User: How can a small binder grip a site that combines an exposed strand edge, which needs hydrogen-bond partners, with a greasy helix face bordered by charges? The target is a LysR family transcriptional regulator from Streptomyces.

Target sequence: MPERLEIESLVVLAGELHFGRTAERLHVARARVSQTIQGLERRVGAPLFERTSRSVRLTPLGRRLHAEVEPGHRRVRAALERARAEARGVEGDLAVGYLGTAAGEFVMDVVRALAGRHSGIEVRIHET

Starting minibinder: SSRERIREFYEDIIEELLARGALEMDVTLTFFPDGRAIIVAKFIDKNGNPKIWTFFVSYTPRN

Predicted starting complex, target first:
């Protein structure tokens, strides 16, 4: 069974695609994120991320694993966030602007999913 | 926090791109000092076409 930090590192690094930003979000050193991901890759037996001098990317295996892990992790976080929001009341407004007509339908799908997890958030979308 | 909500949206963008079959991606999140953010998604779509999408994001708490 992977450790909590391994699961969180996988999910956050897949979202940030940047070791430094992942480390900041998890409140750990950058080296700790790298070691944690390498440990997970050793337990899986293959790379989950590709690291070049210029970028971090998911491997095909990493993409598949993330696709299976992230929904469960998100559900747990969403349940806790809904409880916190209920305890605190109304949350706020999310405003999203986008460039390019083709991005509009994409952003609507993303926003719809977010709004479903956060009943107190009002979302406004506009093309810039 | 406002930053955490914006990061959640950023993560949702990446997940949706993966779900739509993006082959390669480099998605960056940059905050301005005032808490607004820019997300730049560079990716190859499932048909092999390169795309660059830019999102301007802010979150305003009501209370």
């Amino acid at each position: 069974m992977p450790e909590r930090l391994e699961i969180e590192s996988l999910v956050v690094l897949a979202g940030e695609l940047h070791f430094g930003r992942t480390a900041e979000r998890l409140h750990v050193a950058r080296a700790r994120v790298s070691q944690t991901i390498q440990g997970l890759e050793r337990r899986v037996g293959a790379p989950l991320f590709e690291r070049t001098s210029r970028s971090v990317r998911l491997t095909p295996l990493g993409r598949r694993l993330h696709a299976e892990v992230e929904p469960g992790h998100r559900r747990v976080r969403a349940a806790l966030e809904r409880a916190r929001a209920e305890a605190r009341g109304v949350e706020g407004d999310l405003a999203v602007g986008y460039l390019g007509t083709a991005a509009g339908e994409f952003v609507m799908d993303v926003v719809r999913a977010l709004a479903g997890r956060h009943s107190g958030i009002e979302v406004r979308i506009h093309e810039t | 926090s406002s930053r955490e909500r914006i990061r959640e949206f950023y993560e949702d963008i990446i997940e949706e791109l993966l779900a739509r079959g993006a082959l390669e991606m480099d998605v960056t999140l940059t905050f301005f000092p005032d808490g607004r953010a820019i997300i730049v998604a560079k990716f190859i779509d499932k048909n092999g076409n390169p795309k660059i999408w830019t999102f301007f994001v802010s979150y305003t708490p009501r209370n």

Advisor: The starting design pairs its third strand with the target's strand and lays its first helix against the neighbouring helical surface. Nothing here has been made or assayed; structures and outcomes alike are computed. Each design carries substitutions in the binder and is compared with the baseline, the best design so far.

User: Is p.Phe56Glu predicted to be favourable or unfavourable for binding?

Advisor: Strongly unfavourable. Binder Phe56 pairs its backbone with target Gly97 and rests against Leu99, whereas the glutamate design has no reliable placement. A charge is probably a poor replacement for a ring beside that leucine.

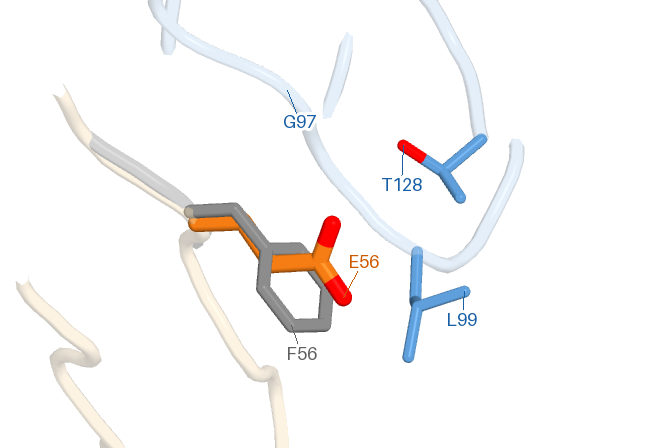
The p.Phe56Glu variant overlaid on the earlier pose, with the old side chain gray, the new one orange, and target Gly97, Leu99 and Thr128 blue. These views use one predicted model apiece and draw its polar contacts as dashes; only those that persist from model to model count as bonds in the text.

User: How does p.Thr54Phe + p.Ser58Trp look for binding?

Advisor: Very poor; predicted binding deteriorates sharply. Binder Thr54 and Ser58 form backbone hydrogen bonds with target Leu99 and Ala95, respectively. With both replaced, the binding mode becomes uncertain, and neither substitution can be blamed alone.

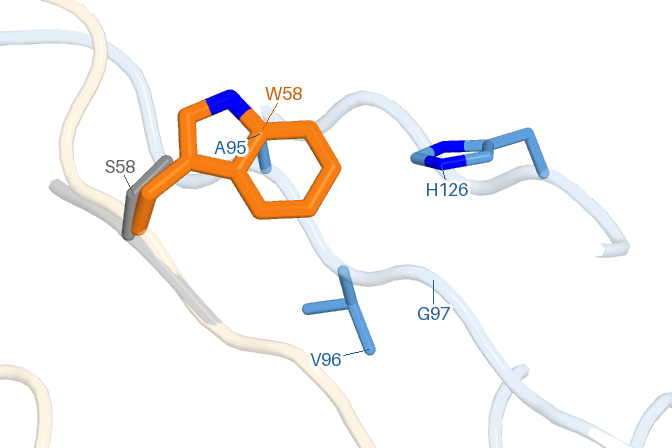
The p.Ser58Trp substitution overlaid on the earlier pose, near target Ala95, Val96 and Gly97.

User: If we make p.Ser58Asp + p.Arg62Leu, do we lose predicted affinity?

Advisor: Yes, a great deal, and no convincing complex emerges. In the baseline, binder Ser58 pairs with target Ala95, while binder Arg62 forms salt bridges with target Asp93 and Glu122. Making the binder more negative near these acids may hurt.

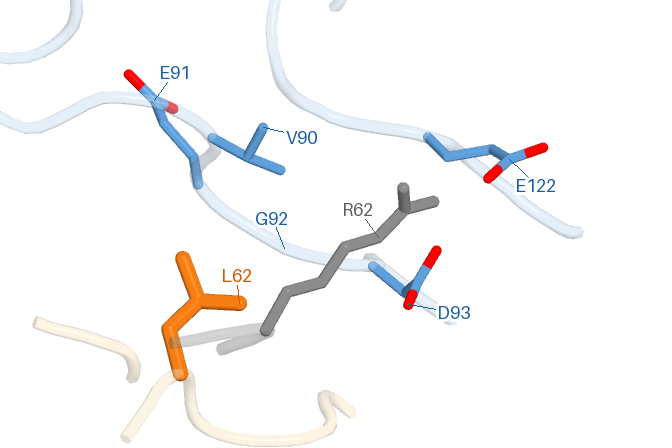
The p.Arg62Leu substitution overlaid on the earlier pose, near target Glu91, Asp93 and Glu122.

User: Is p.Thr60Asn favourable or unfavourable?

Advisor: Very unfavourable in the prediction. Binder Thr60 pairs its backbone with target Asp93, but the asparagine design cannot be placed with confidence. Threonine's branched side chain suits strands, so it may help keep this segment extended.

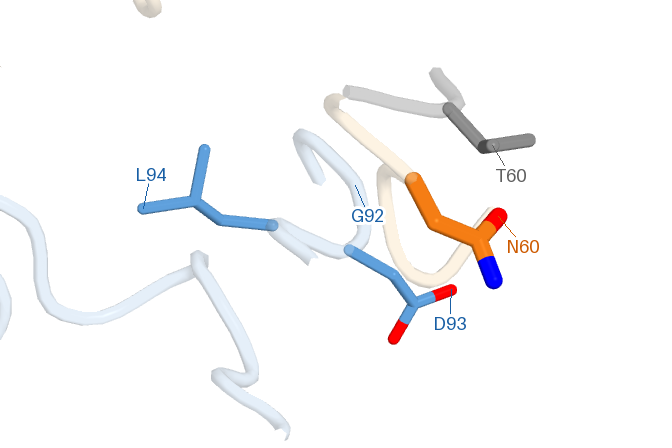
The p.Thr60Asn variant overlaid on the earlier pose, beside target Gly92, Asp93 and Leu94.

User: What is the outlook for p.Phe55Leu + p.Ser58Arg?

Advisor: Poor, with far weaker binding expected and no dependable pose. Binder Phe55 nestles among target Tyr98, Ala103, Phe106 and Val107. Leucine may fill that space less well, though the arginine opposite target Ala95 could also be responsible.

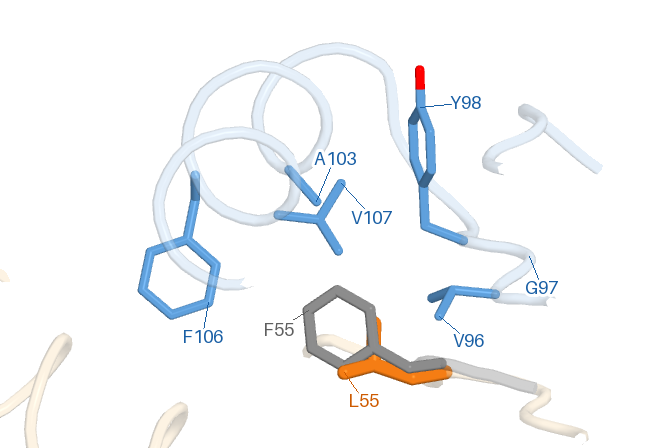
The p.Phe55Leu substitution overlaid on the earlier pose, among target Tyr98, Ala103, Phe106 and Val107.

User: Does p.Val27Ala + p.Thr60Leu cost affinity?

Advisor: Yes, predicted affinity falls steeply, and the pose is uncertain. Binder Val27, in the first strand, has no lasting target contact, so alanine might act through the fold. Alternatively, losing the threonine opposite target Asp93 may again matter.

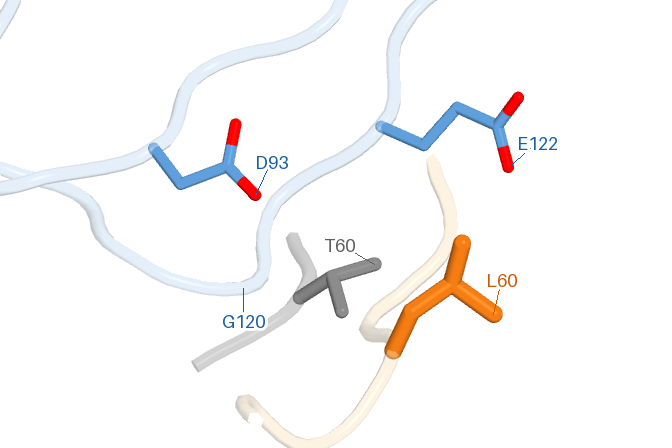
The p.Thr60Leu substitution with target Asp93, Gly120 and Glu122.

User: Would p.Asp12Gln + p.Leu23Val help or hinder binding?

Advisor: Neither; it looks neutral in the model. In the binder's first helix, Gln12 trades aspartate's salt bridge with target Arg117 for a hydrogen bond and reaches target Val110 and Ala113, perhaps an even exchange. Binder position 23 has little contact either way. The starting design remains the baseline.

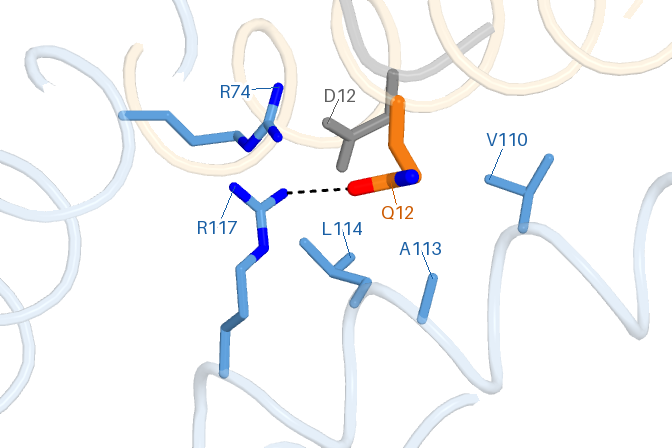
The p.Asp12Gln substitution with target Val110, Ala113, Leu114 and Arg117.

User: How does p.Tyr59Leu + p.Arg62Tyr look?

Advisor: Poor; computed binding is far worse, with no trustworthy arrangement. Binder Tyr59 normally touches target Leu94 and Ile121 and hydrogen-bonds to the backbone of Glu91 and Gly92, while binder Arg62 engages nearby acids. Either replacement could loosen this end of the interface.

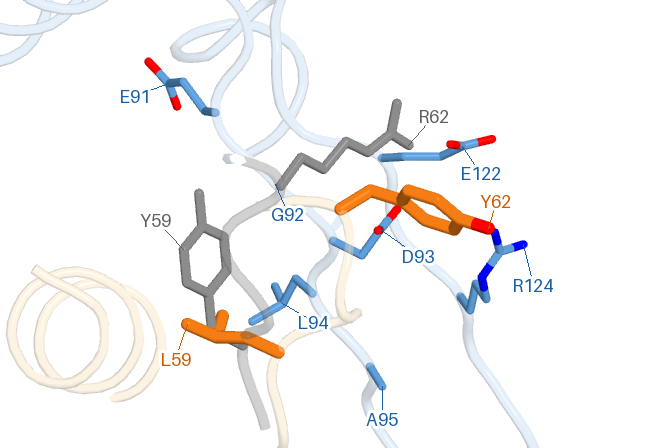
The p.Tyr59Leu + p.Arg62Tyr variant overlaid on the earlier pose, near target Glu91, Asp93, Leu94 and Glu122.

User: If we make p.Asp12Ile, do we lose affinity?

Advisor: No, we are predicted to gain it. The salt bridge to target Arg117 goes, but isoleucine lies against target Val110, Ala113, Leu114 and Arg117 itself. Binder Ile13 also reaches target Val110, and binder Trp53 adds contacts with target Gly100 and Thr101. Covering this largely nonpolar patch seems worth more than the charge pair. This becomes the baseline.

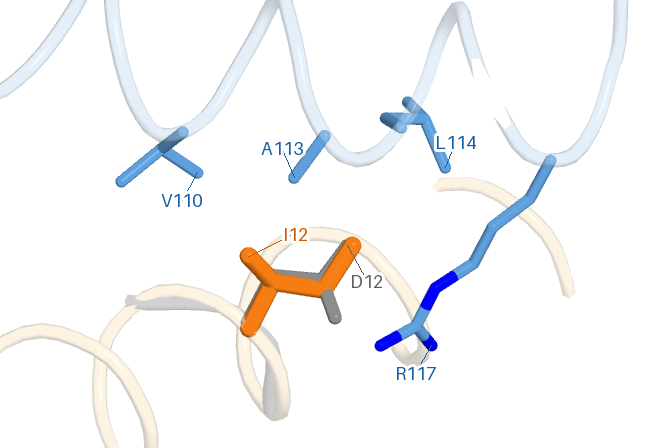
The p.Asp12Ile substitution, with the old binder overlaid on the new pose, near target Val110, Ala113, Leu114 and Arg117.

User: Is p.Tyr59Lys favourable or unfavourable?

Advisor: Highly unfavourable, as modelled. Binder Tyr59 sits against target Gly92, Asp93, Leu94 and Ile121; lysine only grazes that strand. Binder Phe9 also loses target Leu94, and binder Arg62 loses its backbone bond to target Glu91. A flexible, charged chain apparently cannot replace the broad ring.

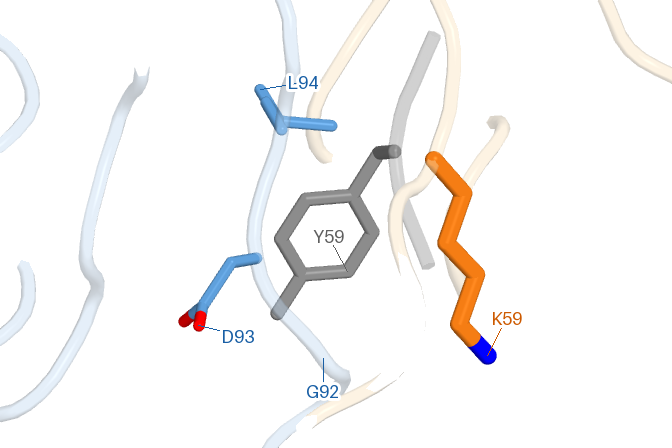
The p.Tyr59Lys substitution, with the old binder overlaid on the new pose, beside target Gly92, Asp93 and Leu94.

User: How does p.Ile52Asp look for binding?

Advisor: Unremarkable, with predicted binding about unchanged. Binder Ile52 merely brushes target Leu99 and Gly100, and aspartate makes no persistent contact, so there is probably little to lose. The baseline stays.

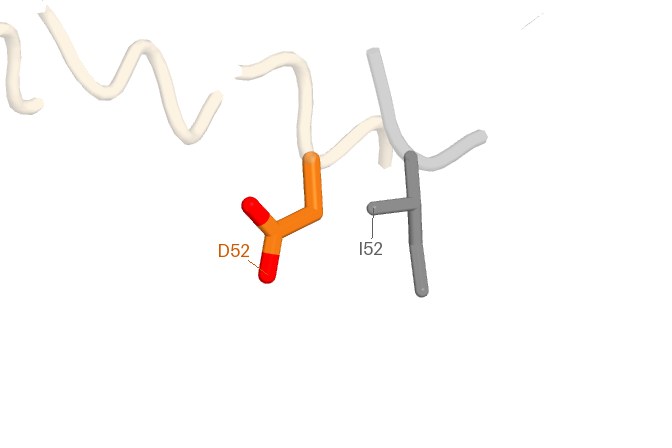
The p.Ile52Asp substitution, with no target residue near enough to draw.

User: Do we give up affinity with p.Glu15Lys + p.Lys51Phe?

Advisor: No, computed affinity rises, though the contacts do not explain why. Binder Glu15 has a salt bridge with target Arg117, which lysine replaces with a nearby like charge. Binder position 51 only skims target Thr101 before and after. Neither substitution earns separate credit, and both enter the baseline.

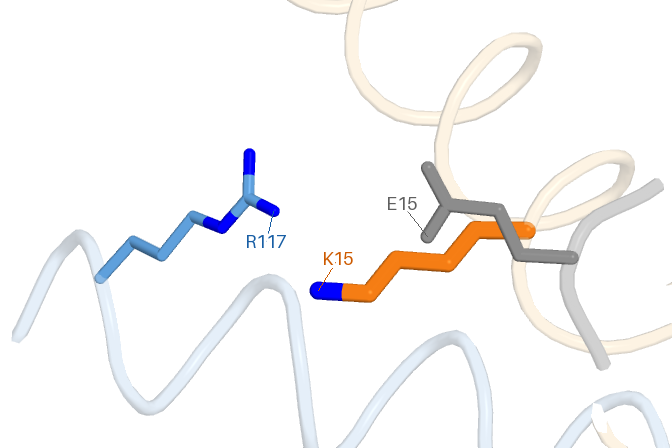
The p.Glu15Lys substitution beside target Arg117.

User: State whether p.Tyr59His is favourable or unfavourable.

Advisor: Unfavourable, according to the prediction. Histidine keeps contact with target Leu94 and hydrogen-bonds to the backbone of Glu91 instead of Gly92, but loses tyrosine's packing against Gly92, Asp93 and Ile121. Binder Arg62 also loses its backbone bond to target Glu91. The smaller ring seems only a partial substitute.

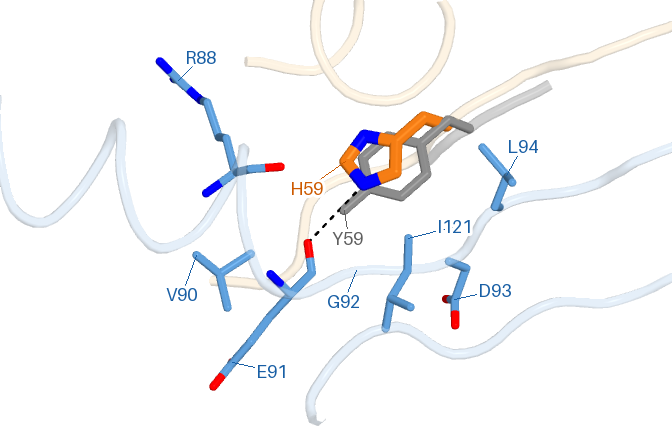
The p.Tyr59His substitution among target Glu91, Gly92, Asp93, Leu94 and Ile121.

User: How does p.Ser58His fare?

Advisor: Modelled binding is much the same. Histidine retains serine's backbone hydrogen bond with target Ala95, which may be why it is tolerated despite some lost contacts at binder Tyr59 and Arg62. The baseline keeps serine.

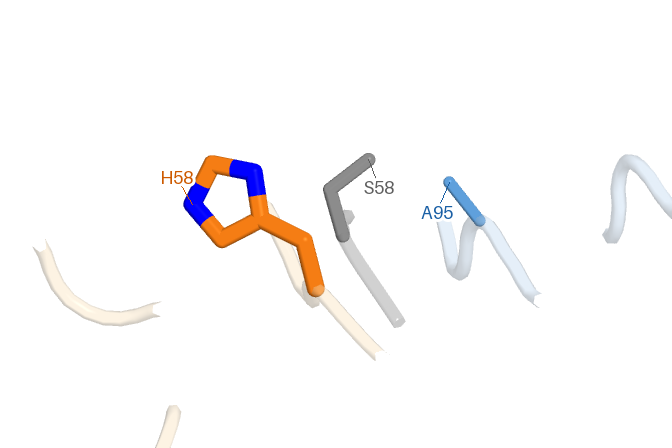
The p.Ser58His substitution opposite target Ala95.

User: If we make p.Trp53Asp + p.Arg62Gly, does affinity fall?

Advisor: Yes, the predicted drop is large. Binder Asp53 gains a hydrogen bond to the backbone of target Ala102 but lacks tryptophan's contacts with Ala103 and Phe106. Binder Gly62 keeps the backbone bond to target Glu91 while losing the salt bridges. Uncovering target Phe106, which binder Ile13 also leaves, is a plausible cause, but the substitutions are not separated.

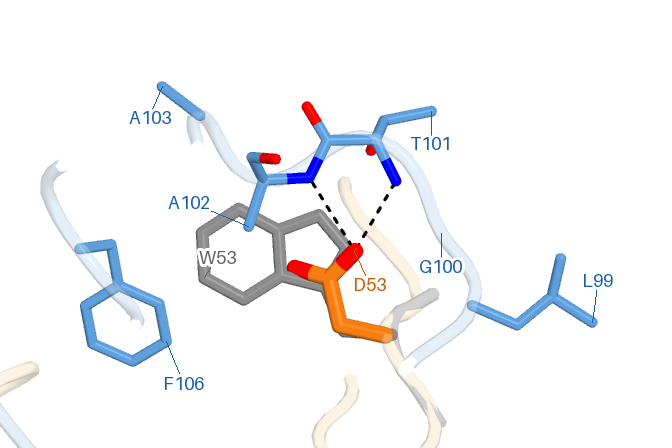
The p.Trp53Asp substitution near target Gly100, Thr101, Ala102, Ala103 and Phe106.

User: Is p.Phe9Trp good or bad for binding?

Advisor: It is predicted to be much worse. Binder Phe9, on the first helix, contacts target Leu94, Val96, Val110 and Leu114. Tryptophan keeps these and adds Val107 and Val111, yet binder Trp53 and Phe56 lose packing against target Ala102 and Gly97, respectively. The larger ring may crowd the pocket and shift the binder's strand.

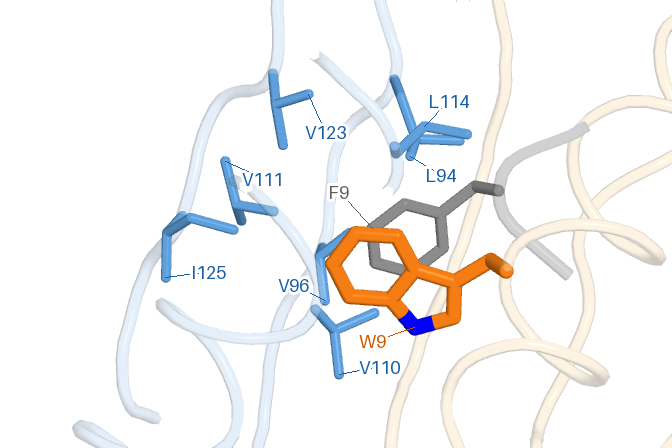
The p.Phe9Trp substitution among target Leu94, Val96, Val110, Val111 and Leu114.

User: How does p.Thr54Trp + p.Arg62Lys look?

Advisor: Unremarkable; expected binding holds level. Both backbone bonds survive. Binder Trp54 adds packing against target Leu99, while binder Lys62 lacks arginine's salt bridges to target Asp93 and Glu122. The effects may cancel, or both may be small. Neither substitution is carried forward.

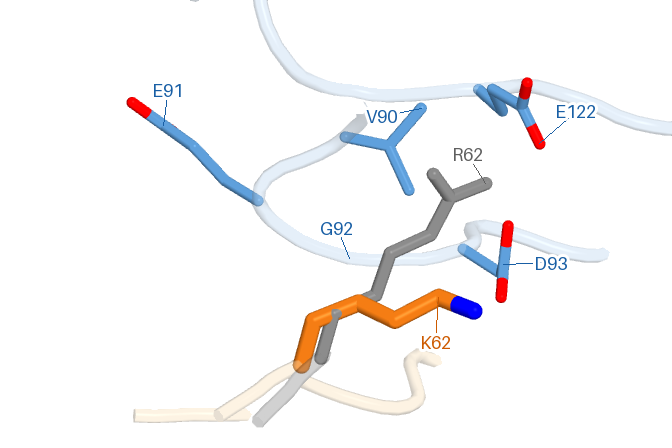
The p.Arg62Lys substitution near target Glu91, Gly92, Asp93 and Glu122.

User: If we make p.Ile12Asp, do we lose affinity?

Advisor: Yes, predicted affinity falls sharply. Aspartate restores the salt bridge with target Arg117 and hydrogen-bonds to His118, but abandons Val110, Ala113 and Leu114. This supports the inference that nonpolar coverage matters more here than polar bonds.

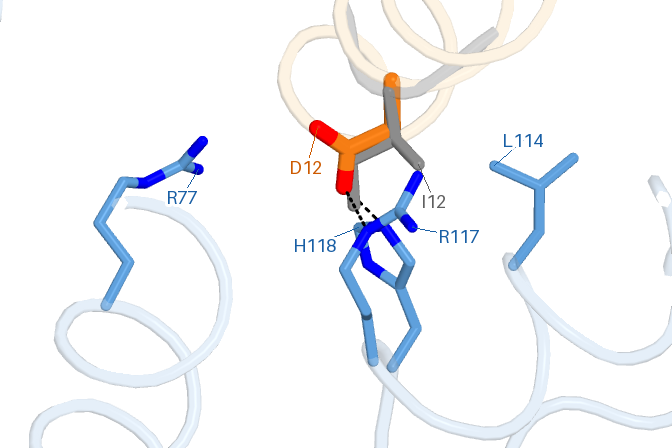
The p.Ile12Asp substitution, with the old binder overlaid on the new pose, near target Leu114, Arg117 and His118.

User: Which design is best overall, and what does this target want?

Advisor: The best carries p.Asp12Ile + p.Glu15Lys + p.Lys51Phe. It is predicted to bind far better than the start, with a confidently modelled interface.

Its sequence: SSRERIREFYEIIIKELLARGALEMDVTLTFFPDGRAIIVAKFIDKNGNPFIWTFFVSYTPRN

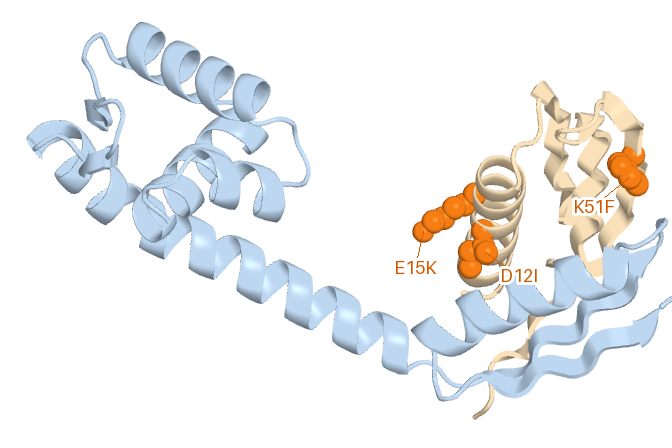
The whole final complex, with the target pale blue, the binder pale orange and the side chains that differ from the start as orange spheres.

The predictions favour a binder strand whose positions 54, 56, 58 and 60 pair with the backbone of target Leu99, Gly97, Ala95 and Asp93. Side chains matter even there: phenylalanine is preferred over glutamate at 56, and threonine over asparagine at 60, although 58 accepts histidine. Binder Tyr59 is favoured over histidine and especially lysine. Binder Trp53 and Phe55 cover target Phe106, and binder Arg62 meets the target's acids, but these three are only ever changed alongside other positions, so their individual importance is less certain.

On the binder's helix, the predictions favour hydrophobic side chains that fit: phenylalanine at 9 and isoleucine at 12, against target Val110 and Leu114. Binder Lys15 and Phe51 are favoured as a pair, for unclear reasons. The models argue against enlarging position 9 to tryptophan and against putting charges at 12, 56 or 59, even where a salt bridge is on offer.